# Fitting an antibody to the KH domain of uS3

How do we hold a surface where charged side chains and glycine-rich backbone lie beside greasy isoleucines? That is the problem posed by the type-2 KH domain of ribosomal protein uS3 from Treponema pallidum. Nothing here is measured; every structure and outcome is predicted.

Our target: IRSMIRSFPECKNADIAEVEIVRHPQRVTVVMHTARPGVVIGAKGVNIEKIGAEVQKRLNKKVQIKVKEIK

Our starting antibody Fv: VH: QVQLVQSGAEVKKPGSSVKVSCKASGGSIRNMYLHWVRQAPGQGLEWMGIIIAKFELIYYNQRFKGRVTITADESTSTAYMELSSLRSEDTAVYYCARFPRPPDPDTETDVWGQGTLVTVSS VL: DIVMTQTPLSLSVTPGQPASISCRSSQSLQDSDGINYLHWYLQKPGQSPQLLIYEASNRFSGVPDRFSGSGSGTDFTLKISRVEAEDVGVYYCMQVLQPPYTFGQGTKLEIK

Here is the predicted structure of the unmutated complex.
Amino acid sequence: IRSMIRSFPECKNADIAEVEIVRHPQRVTVVMHTARPGVVIGAKGVNIEKIGAEVQKRLNKKVQIKVKEIK
Amino acid sequence: QVQLVQSGAEVKKPGSSVKVSCKASGGSIRNMYLHWVRQAPGQGLEWMGIIIAKFELIYYNQRFKGRVTITADESTSTAYMELSSLRSEDTAVYYCARFPRPPDPDTETDVWGQGTLVTVSS
Amino acid sequence: DIVMTQTPLSLSVTPGQPASISCRSSQSLQDSDGINYLHWYLQKPGQSPQLLIYEASNRFSGVPDRFSGSGSGTDFTLKISRVEAEDVGVYYCMQVLQPPYTFGQGTKLEIK
């Protein structure tokens, strides 16, 4: 899962330091720790929506994406 | 019919803080890409930051980093912007806004709050 | 940060005459999807900004067809084919390609 997220075109330039996976009974939460949250947001948030949709497709589970900035 | 209703005008002393509320009616703020924009008297528009509650994502314009805090309370459908260490240059009208997100901007309309005048004077 | 530069900063137009406002960005606003992430707003006196054009050339719902947007990459133009009294206010271009999202300085339109 972590390597898959790092491989997305939307994430290539995001300087992702850590991908935290939290499994819940009905969903998976993916916490992306990035020095460049603006890249993950992208144009009107399209990148973060694409990331969420692709992870949900591959896991076949509800997915919640969270983004935390590393200072 | 989403509407954004902001708290009333405030007069503040330099060095203090202000917290402006933005309540969404006719919809939930959880799925909104909610922006904060300010406008000093006679000046242009300045983007301050964004909150997307469903992603727990908050991103600030670096010009305000350290002084601005944006939060949301999904239970009351209200977002907040707090600006600390106020200076006279922070005198402005503060807006919350939701911009359209294609592919269908007509179903996610351009919505702006009425604006909140914050006056910083000694 | 992407710098947005508008010209002119003010213009005075006789009613019925055309008006044209230029907006230039410090880098291309065209994303890999071919879309130019540039919006045009009008702020009428005493009002909140309102959207006129989204993604460089698309007229927002309810906006009169005398408003049109064009351009690509770094150069964009808003045109008003025949200016009316209700068109007075300040026009802003805004890039929405990447945060921090940024506005041009504004162009004040007045009637002669």
């Amino acid at each position: 899962i972590r390597s898959m997220i790092r491989s997305f075109p939307e994430c290539k330039n995001a300087d992702i330091a850590e991908v935290e996976i939290v499994r819940h009974p009905q969903r998976v939460t993916v916490v992306m720790h990035t020095a460049r949250p603006g890249v993950v947001i992208g144009a009107k948030g399209v990148n973060i929506e694409k990331i969420g949709a692709e992870v949900q497709k591959r896991l076949n589970k509800k997915v919640q994406i969270k983004v935390k900035e590393i200072k | 019919q989403v509407q954004l209703v902001q708290s009333g005008a405030e007069v503040k002393k330099p060095g203090s803080s202000v917290k402006v509320s933005c309540k969404a009616s006719g919809g939930s703020i959880r799925n909104m890409y909610l922006h904060w924009v300010r406008q000093a008297p006679g000046q242009g528009l300045e983007w301050m930051g964004i909150i997307i509650a469903k992603f727990e994502l908050i991103y600030y314009n670096q010009r305000f980093k350290g002084r601005v805090t944006i939060t949301a309370d999904e239970s009351t459908s209200t977002a907040y912007m707090e600006l600390s260490s106020l200076r006279s240059e922070d005198t402005a009208v503060y807006y919350c806004a939701r911009f359209p997100r294609p592919p269908d901007p007509d179903t996610e309309t351009d919505v702006w709050g009425q604006g909140t005048l914050v006056t910083v004077s000694s | 940060d992407i710098v947005m530069t508008q010209t002119p900063l003010s213009l005075s137009v006789t009613p019925g005459q055309p008006a044209s406002i230029s907006c230039r960005s410090s880098q291309s606003l065209q994303d890999s999807d071919g879309i130019n992430y540039l919006h045009w707003y009008l702020q009428k006196p005493g009002q909140s900004p309102q959207l006129l054009i989204y993604e460089a050339s698309n007229r927002f719902s309810g906006v009169p067809d005398r408003f049109s947007g064009s351009g690509s990459g770094t150069d964009f133009t808003l045109k008003i084919s025949r200016v009316e009294a209700e068109d007075v206010g300040v026009y802003y271009c805004m890039q929405v390609l990447q945060p921090p999202y940024t506005f041009g300085q504004g162009t004040k339109l007045e009637i002669k």

Numbering is sequential along each chain. Binder residues carry VH or VL, and unlabelled residues are the target's. Each trial modifies the best design so far, the parent.

## Trial 1: VH K54V, VH P102I, VL Y37H, VL L97F

Before these substitutions, VH K54 pairs with E49, VL Y37 rests against A43 and K44, and VL L97 bonds backbone to backbone with A43. VH P102 has no steady contact.

The predicted verdict is strongly destabilizing for binding. No reliable pose emerges, so although losing the salt bridge may matter, we cannot blame any one substitution.

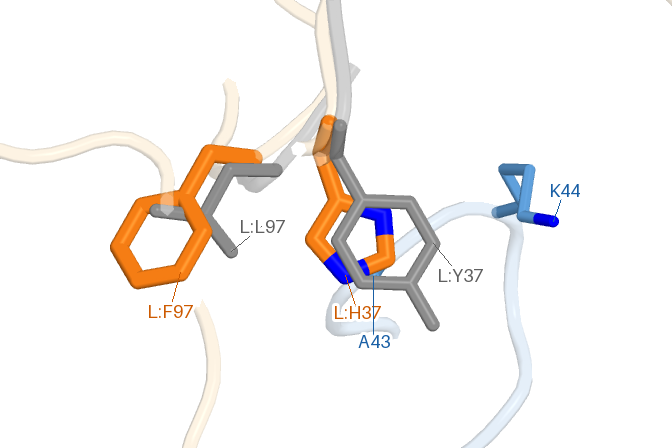
VL Y37H and VL L97F near A43 and K44, with old side chains gray, new ones orange and target residues blue. The close-ups each come from a single predicted structure, whose polar contacts are dashed; the text counts only contacts that most of the models share.

## Trial 2: VL Y37R, VL P99R

Arginines replace VL Y37, beside A43 and K44, and VL P99, against G38 and I41.

This is a large predicted regression from the parent, with no dependable pose. Plausibly, long cations fit poorly near K44 and in the proline's close quarters.

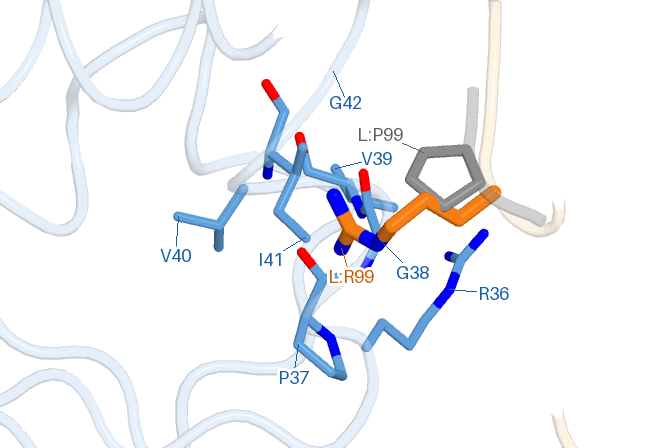
VL P99R beside the target stretch from R36 to G42.

## Trial 3: VH F55G, VH Y59M, VH P100Q

VH F55 covers I48, E49 and I65, while VH Y59 covers P37, G38 and I41. VH P100 makes no lasting contact.

Following these substitutions, we expect much weaker binding. The antibody cannot be confidently placed, perhaps because two aromatic packing surfaces disappear together.

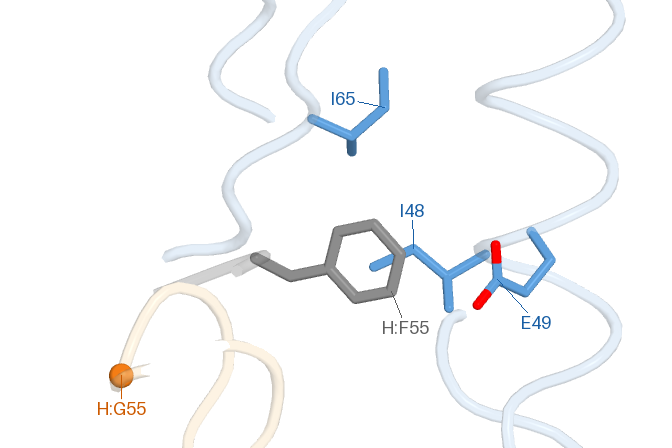
VH F55G with I48, E49 and I65.

## Trial 4: VH Y33H, VL V96L, VL L97F

VH Y33 lies against G45 and E49, VL V96 grazes A43, and VL L97 bonds to the A43 backbone.

Now, with this trio, predicted binding gets better, and we have a new parent. VH H33 keeps the packing and adds hydrogen bonds to E49 and the K44 backbone. VL L96 packs against K44 and bonds to its backbone, while VL F97 retains the A43 bond. The added bonds probably help, though the credit is shared.

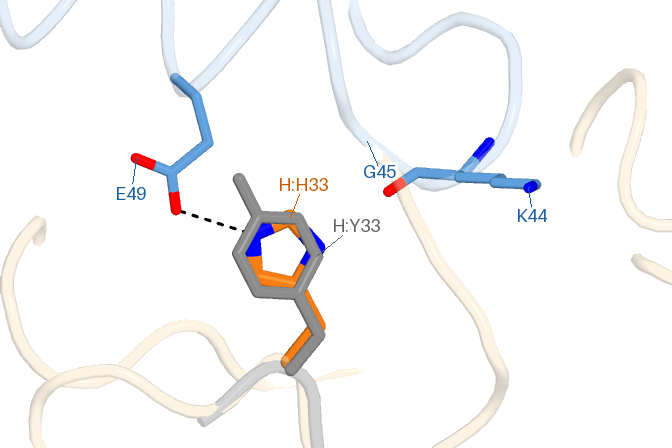
VH Y33H with K44, G45 and E49.

## Trial 5: VH P102I, VH P105G, VH D106R

Of these three CDR-H3 residues, only VH P102 steadily touches the target, at K44.

The computed verdict is roughly neutral, so the parent stays. None of the replacements makes a steady contact, suggesting that this stretch contributes little.

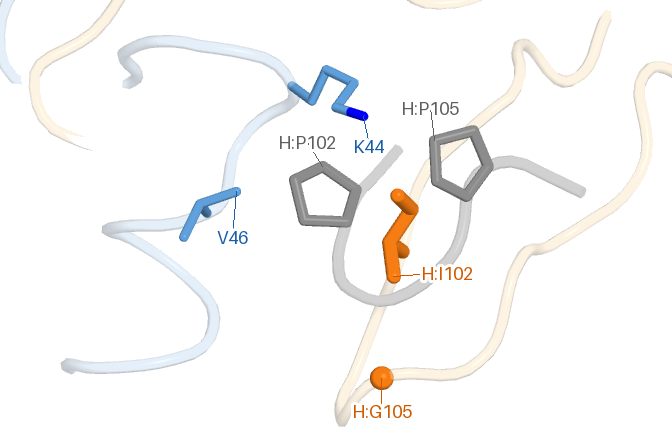
VH P102I and VH P105G near K44 and V46.

## Trial 6: VH F55N, VL L96V

VH F55 now spans I48, E49, G52, V63 and I65, with a backbone bond to I65. VL L96, reverting to valine, holds K44.

We get a steep regression in modelled binding, and no trustworthy pose. Asparagine probably cannot cover that largely nonpolar patch, and the reversion may also cost something.

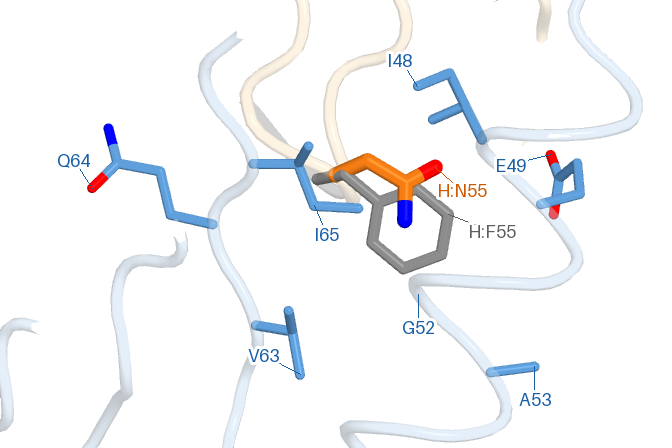
VH F55N among I48, E49, G52, V63 and I65.

## Trial 7: VH F55M, VH L57V

Both substitutions stay hydrophobic, at two positions that share contacts with I48 and I65.

With these changes, the antibody is predicted to bind far less tightly, and its placement is uncertain. Hydrophobicity alone seems insufficient; ring shape, leucine's reach or both may matter.

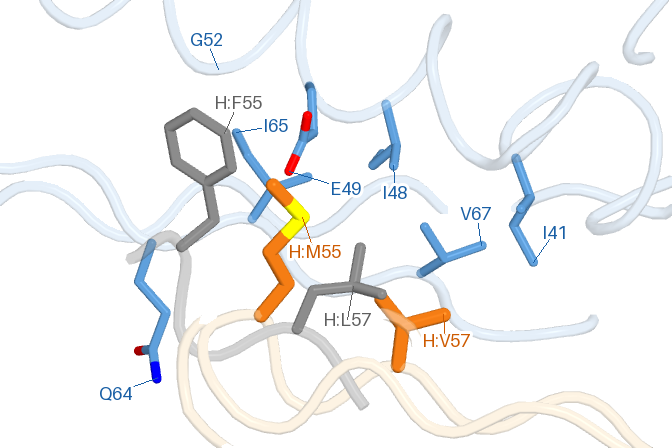
VH F55M and VH L57V near I48, E49 and I65.

## Trial 8: VH E56N, VH Y59V, VH P102W

VH E56 forms salt bridges with R27 and K62 and a hydrogen bond with Q64. VH Y59 touches P37 and I41, and VH P102 touches K44.

Here, predicted binding gets much worse, leaving no clear pose to inspect. Lost charge, lost tyrosine packing and tryptophan's bulk are all candidate causes.

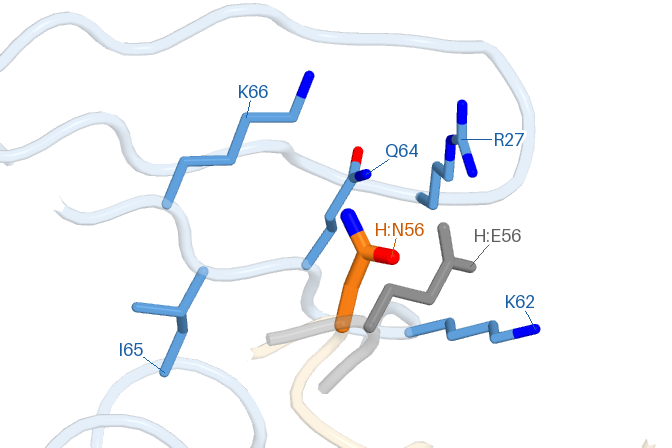
VH E56N with R27, K62 and Q64.

## Trial 9: VH P100L, VL Y37H

VH P100 only brushes K44, whereas VL Y37 lies against both A43 and K44.

The predicted verdict is stabilizing, and both substitutions carry forward. VH L100 remains marginal, but VL H37 hydrogen-bonds to K44, the likelier source of the gain. That same histidine appeared in trial 1, so a losing combination need not condemn each member.

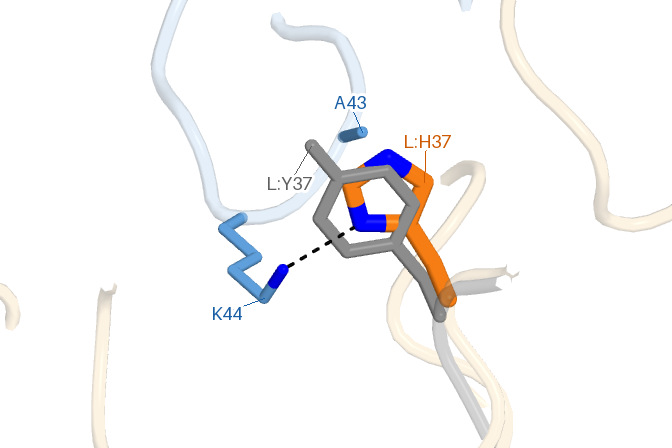
VL Y37H with A43 and K44.

## Trial 10: VH L57I, VH R101N, VL E55Y

VH L57 contacts I48 and I65. VH R101 and VL E55 both touch K44, the glutamate forming a salt bridge.

This set is a predicted regression from the parent. Both VH replacements keep their partners, but VL Y55 hardly reaches K44, and VL H37 loses its hydrogen bond. Depriving the lysine of polar partners is the likely cost.

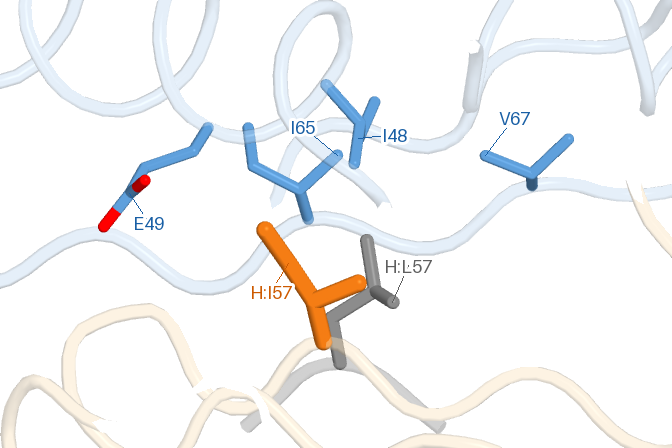
VH L57I with I48, E49, I65 and V67.

## Trial 11: VL Q98Y, VL P99H

Both original residues sit against G38, and VL P99 also meets I41.

Following this pair, we expect looser binding. VL Y98 grazes R36, and VL H99 adds contact with P37. But the pose shifts, and VH H33, VL H37 and VL L96 all lose hydrogen bonds to K44. The larger rings may push the antibody out of register.

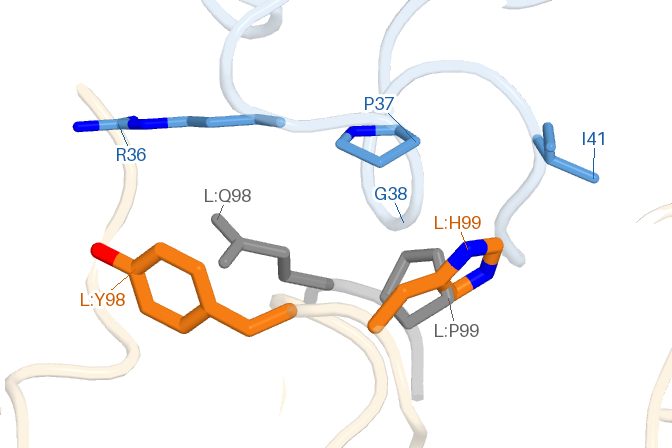
VL Q98Y and VL P99H with R36, P37, G38 and I41.

## Trial 12: VH L57D, VL E55R

We put an acid where VH L57 meets I48 and I65, and reverse the charge of VL E55, which pairs with K44.

As for modelled binding, it gets far worse. No pose is convincing, but burying a carboxylate and facing lysine with arginine could each be costly.

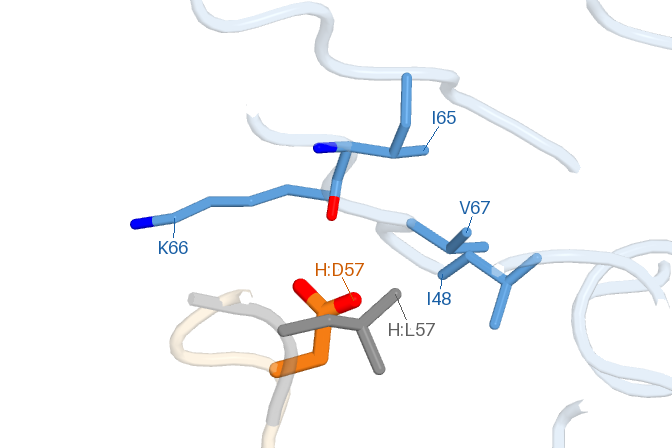
VH L57D with I48, I65, K66 and V67.

## Trial 13: VH M32A, VH E56D, VH I58A, VL Q98E

In this parent, VH E56 pairs with K62 and touches Q64, and VL Q98 touches G38. VH M32 and VH I58 lack steady target contacts.

The computed verdict is stabilizing for binding, so all four carry forward. VL E98 gains a salt bridge with R36, and VH D56 trades the K62 bridge for a Q64 hydrogen bond. These gains may outweigh the bond VH H33 loses to K44. Contacts do not tell us what the alanines contribute.

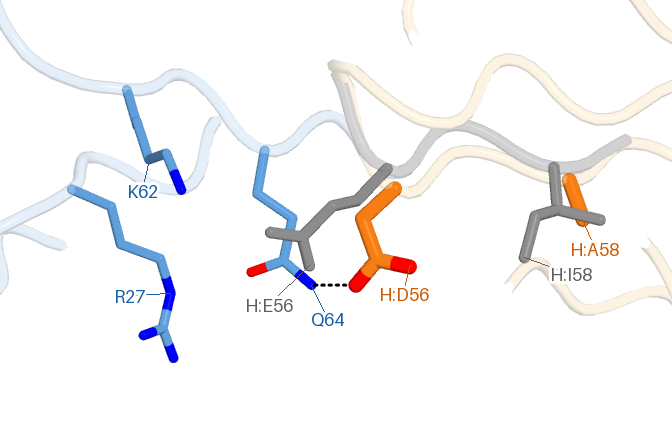
VH E56D and VH I58A with R27, K62 and Q64.

## Trial 14: VH H33G, VH D56Y, VL L96Q

Each original residue both packs and hydrogen-bonds: VH H33 with E49, VH D56 with Q64, and VL L96 with K44.

The prediction is a large regression. VL Q96 preserves its contacts, but VH G33 scarcely meets E49, and VH Y56 only packs. The VH K54 salt bridge and VL H37's hold on K44 also go. A thinner polar network probably explains the drop.

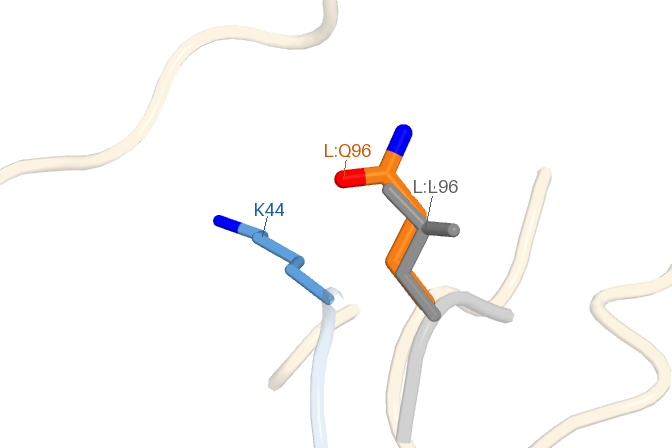
VL L96Q beside K44.

## Trial 15: VH H33N, VH D56N

Asparagines replace VH H33, against G45 and E49, and VH D56, bonded to Q64.

After these substitutions, the antibody is expected to bind less tightly. VH N33 bonds to E49 and the K44 backbone but lacks the ring's packing, while VH N56 loses the Q64 bond. Salt bridges to E49 and R36 vanish too, and the new hydrogen bonding apparently cannot compensate.

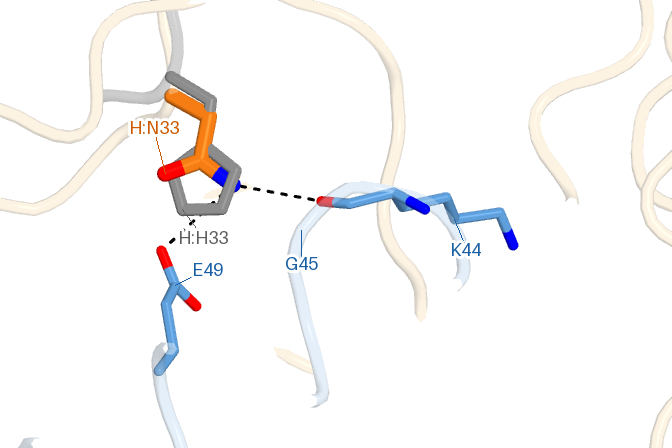
VH H33N with K44, G45 and E49.

## What this target asks of a binder

The best design comes from trial 13. It carries VH M32A, Y33H, E56D, I58A and P100L, together with VL Y37H, V96L, L97F and Q98E. Its predicted binding is far better than at the start, with moderate confidence in the interface.

Its sequence: VH: QVQLVQSGAEVKKPGSSVKVSCKASGGSIRNAHLHWVRQAPGQGLEWMGIIIAKFDLAYYNQRFKGRVTITADESTSTAYMELSSLRSEDTAVYYCARFLRPPDPDTETDVWGQGTLVTVSS VL: DIVMTQTPLSLSVTPGQPASISCRSSQSLQDSDGINHLHWYLQKPGQSPQLLIYEASNRFSGVPDRFSGSGSGTDFTLKISRVEAEDVGVYYCMQLFEPPYTFGQGTKLEIK

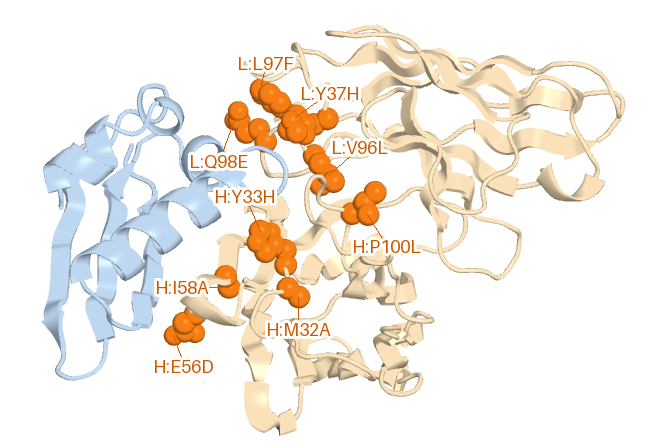
The whole complex, with the target pale blue, the binder pale orange and side chains changed from the start as orange spheres.

So what do the predictions favor? They favor surrounding K44 with an acid at VL 55, a hydrogen-bonding histidine at VL 37 and a backbone bond from VL 96. For E49, they favor histidine at VH 33 and lysine at VH 54. Aspartate at VH 56 suits Q64, and glutamate at VL 98 suits R36.

On the nonpolar surfaces, they favor keeping aromatic VH F55 and aliphatic VH L57 around I48 and I65, with VH Y59 and compact VL P99 against I41.

They disfavor combinations that strip away those rings, put charge on the hydrophobic patch, crowd G38 or remove the partners of K44. Because every trial combines substitutions, each single-position preference remains an inference.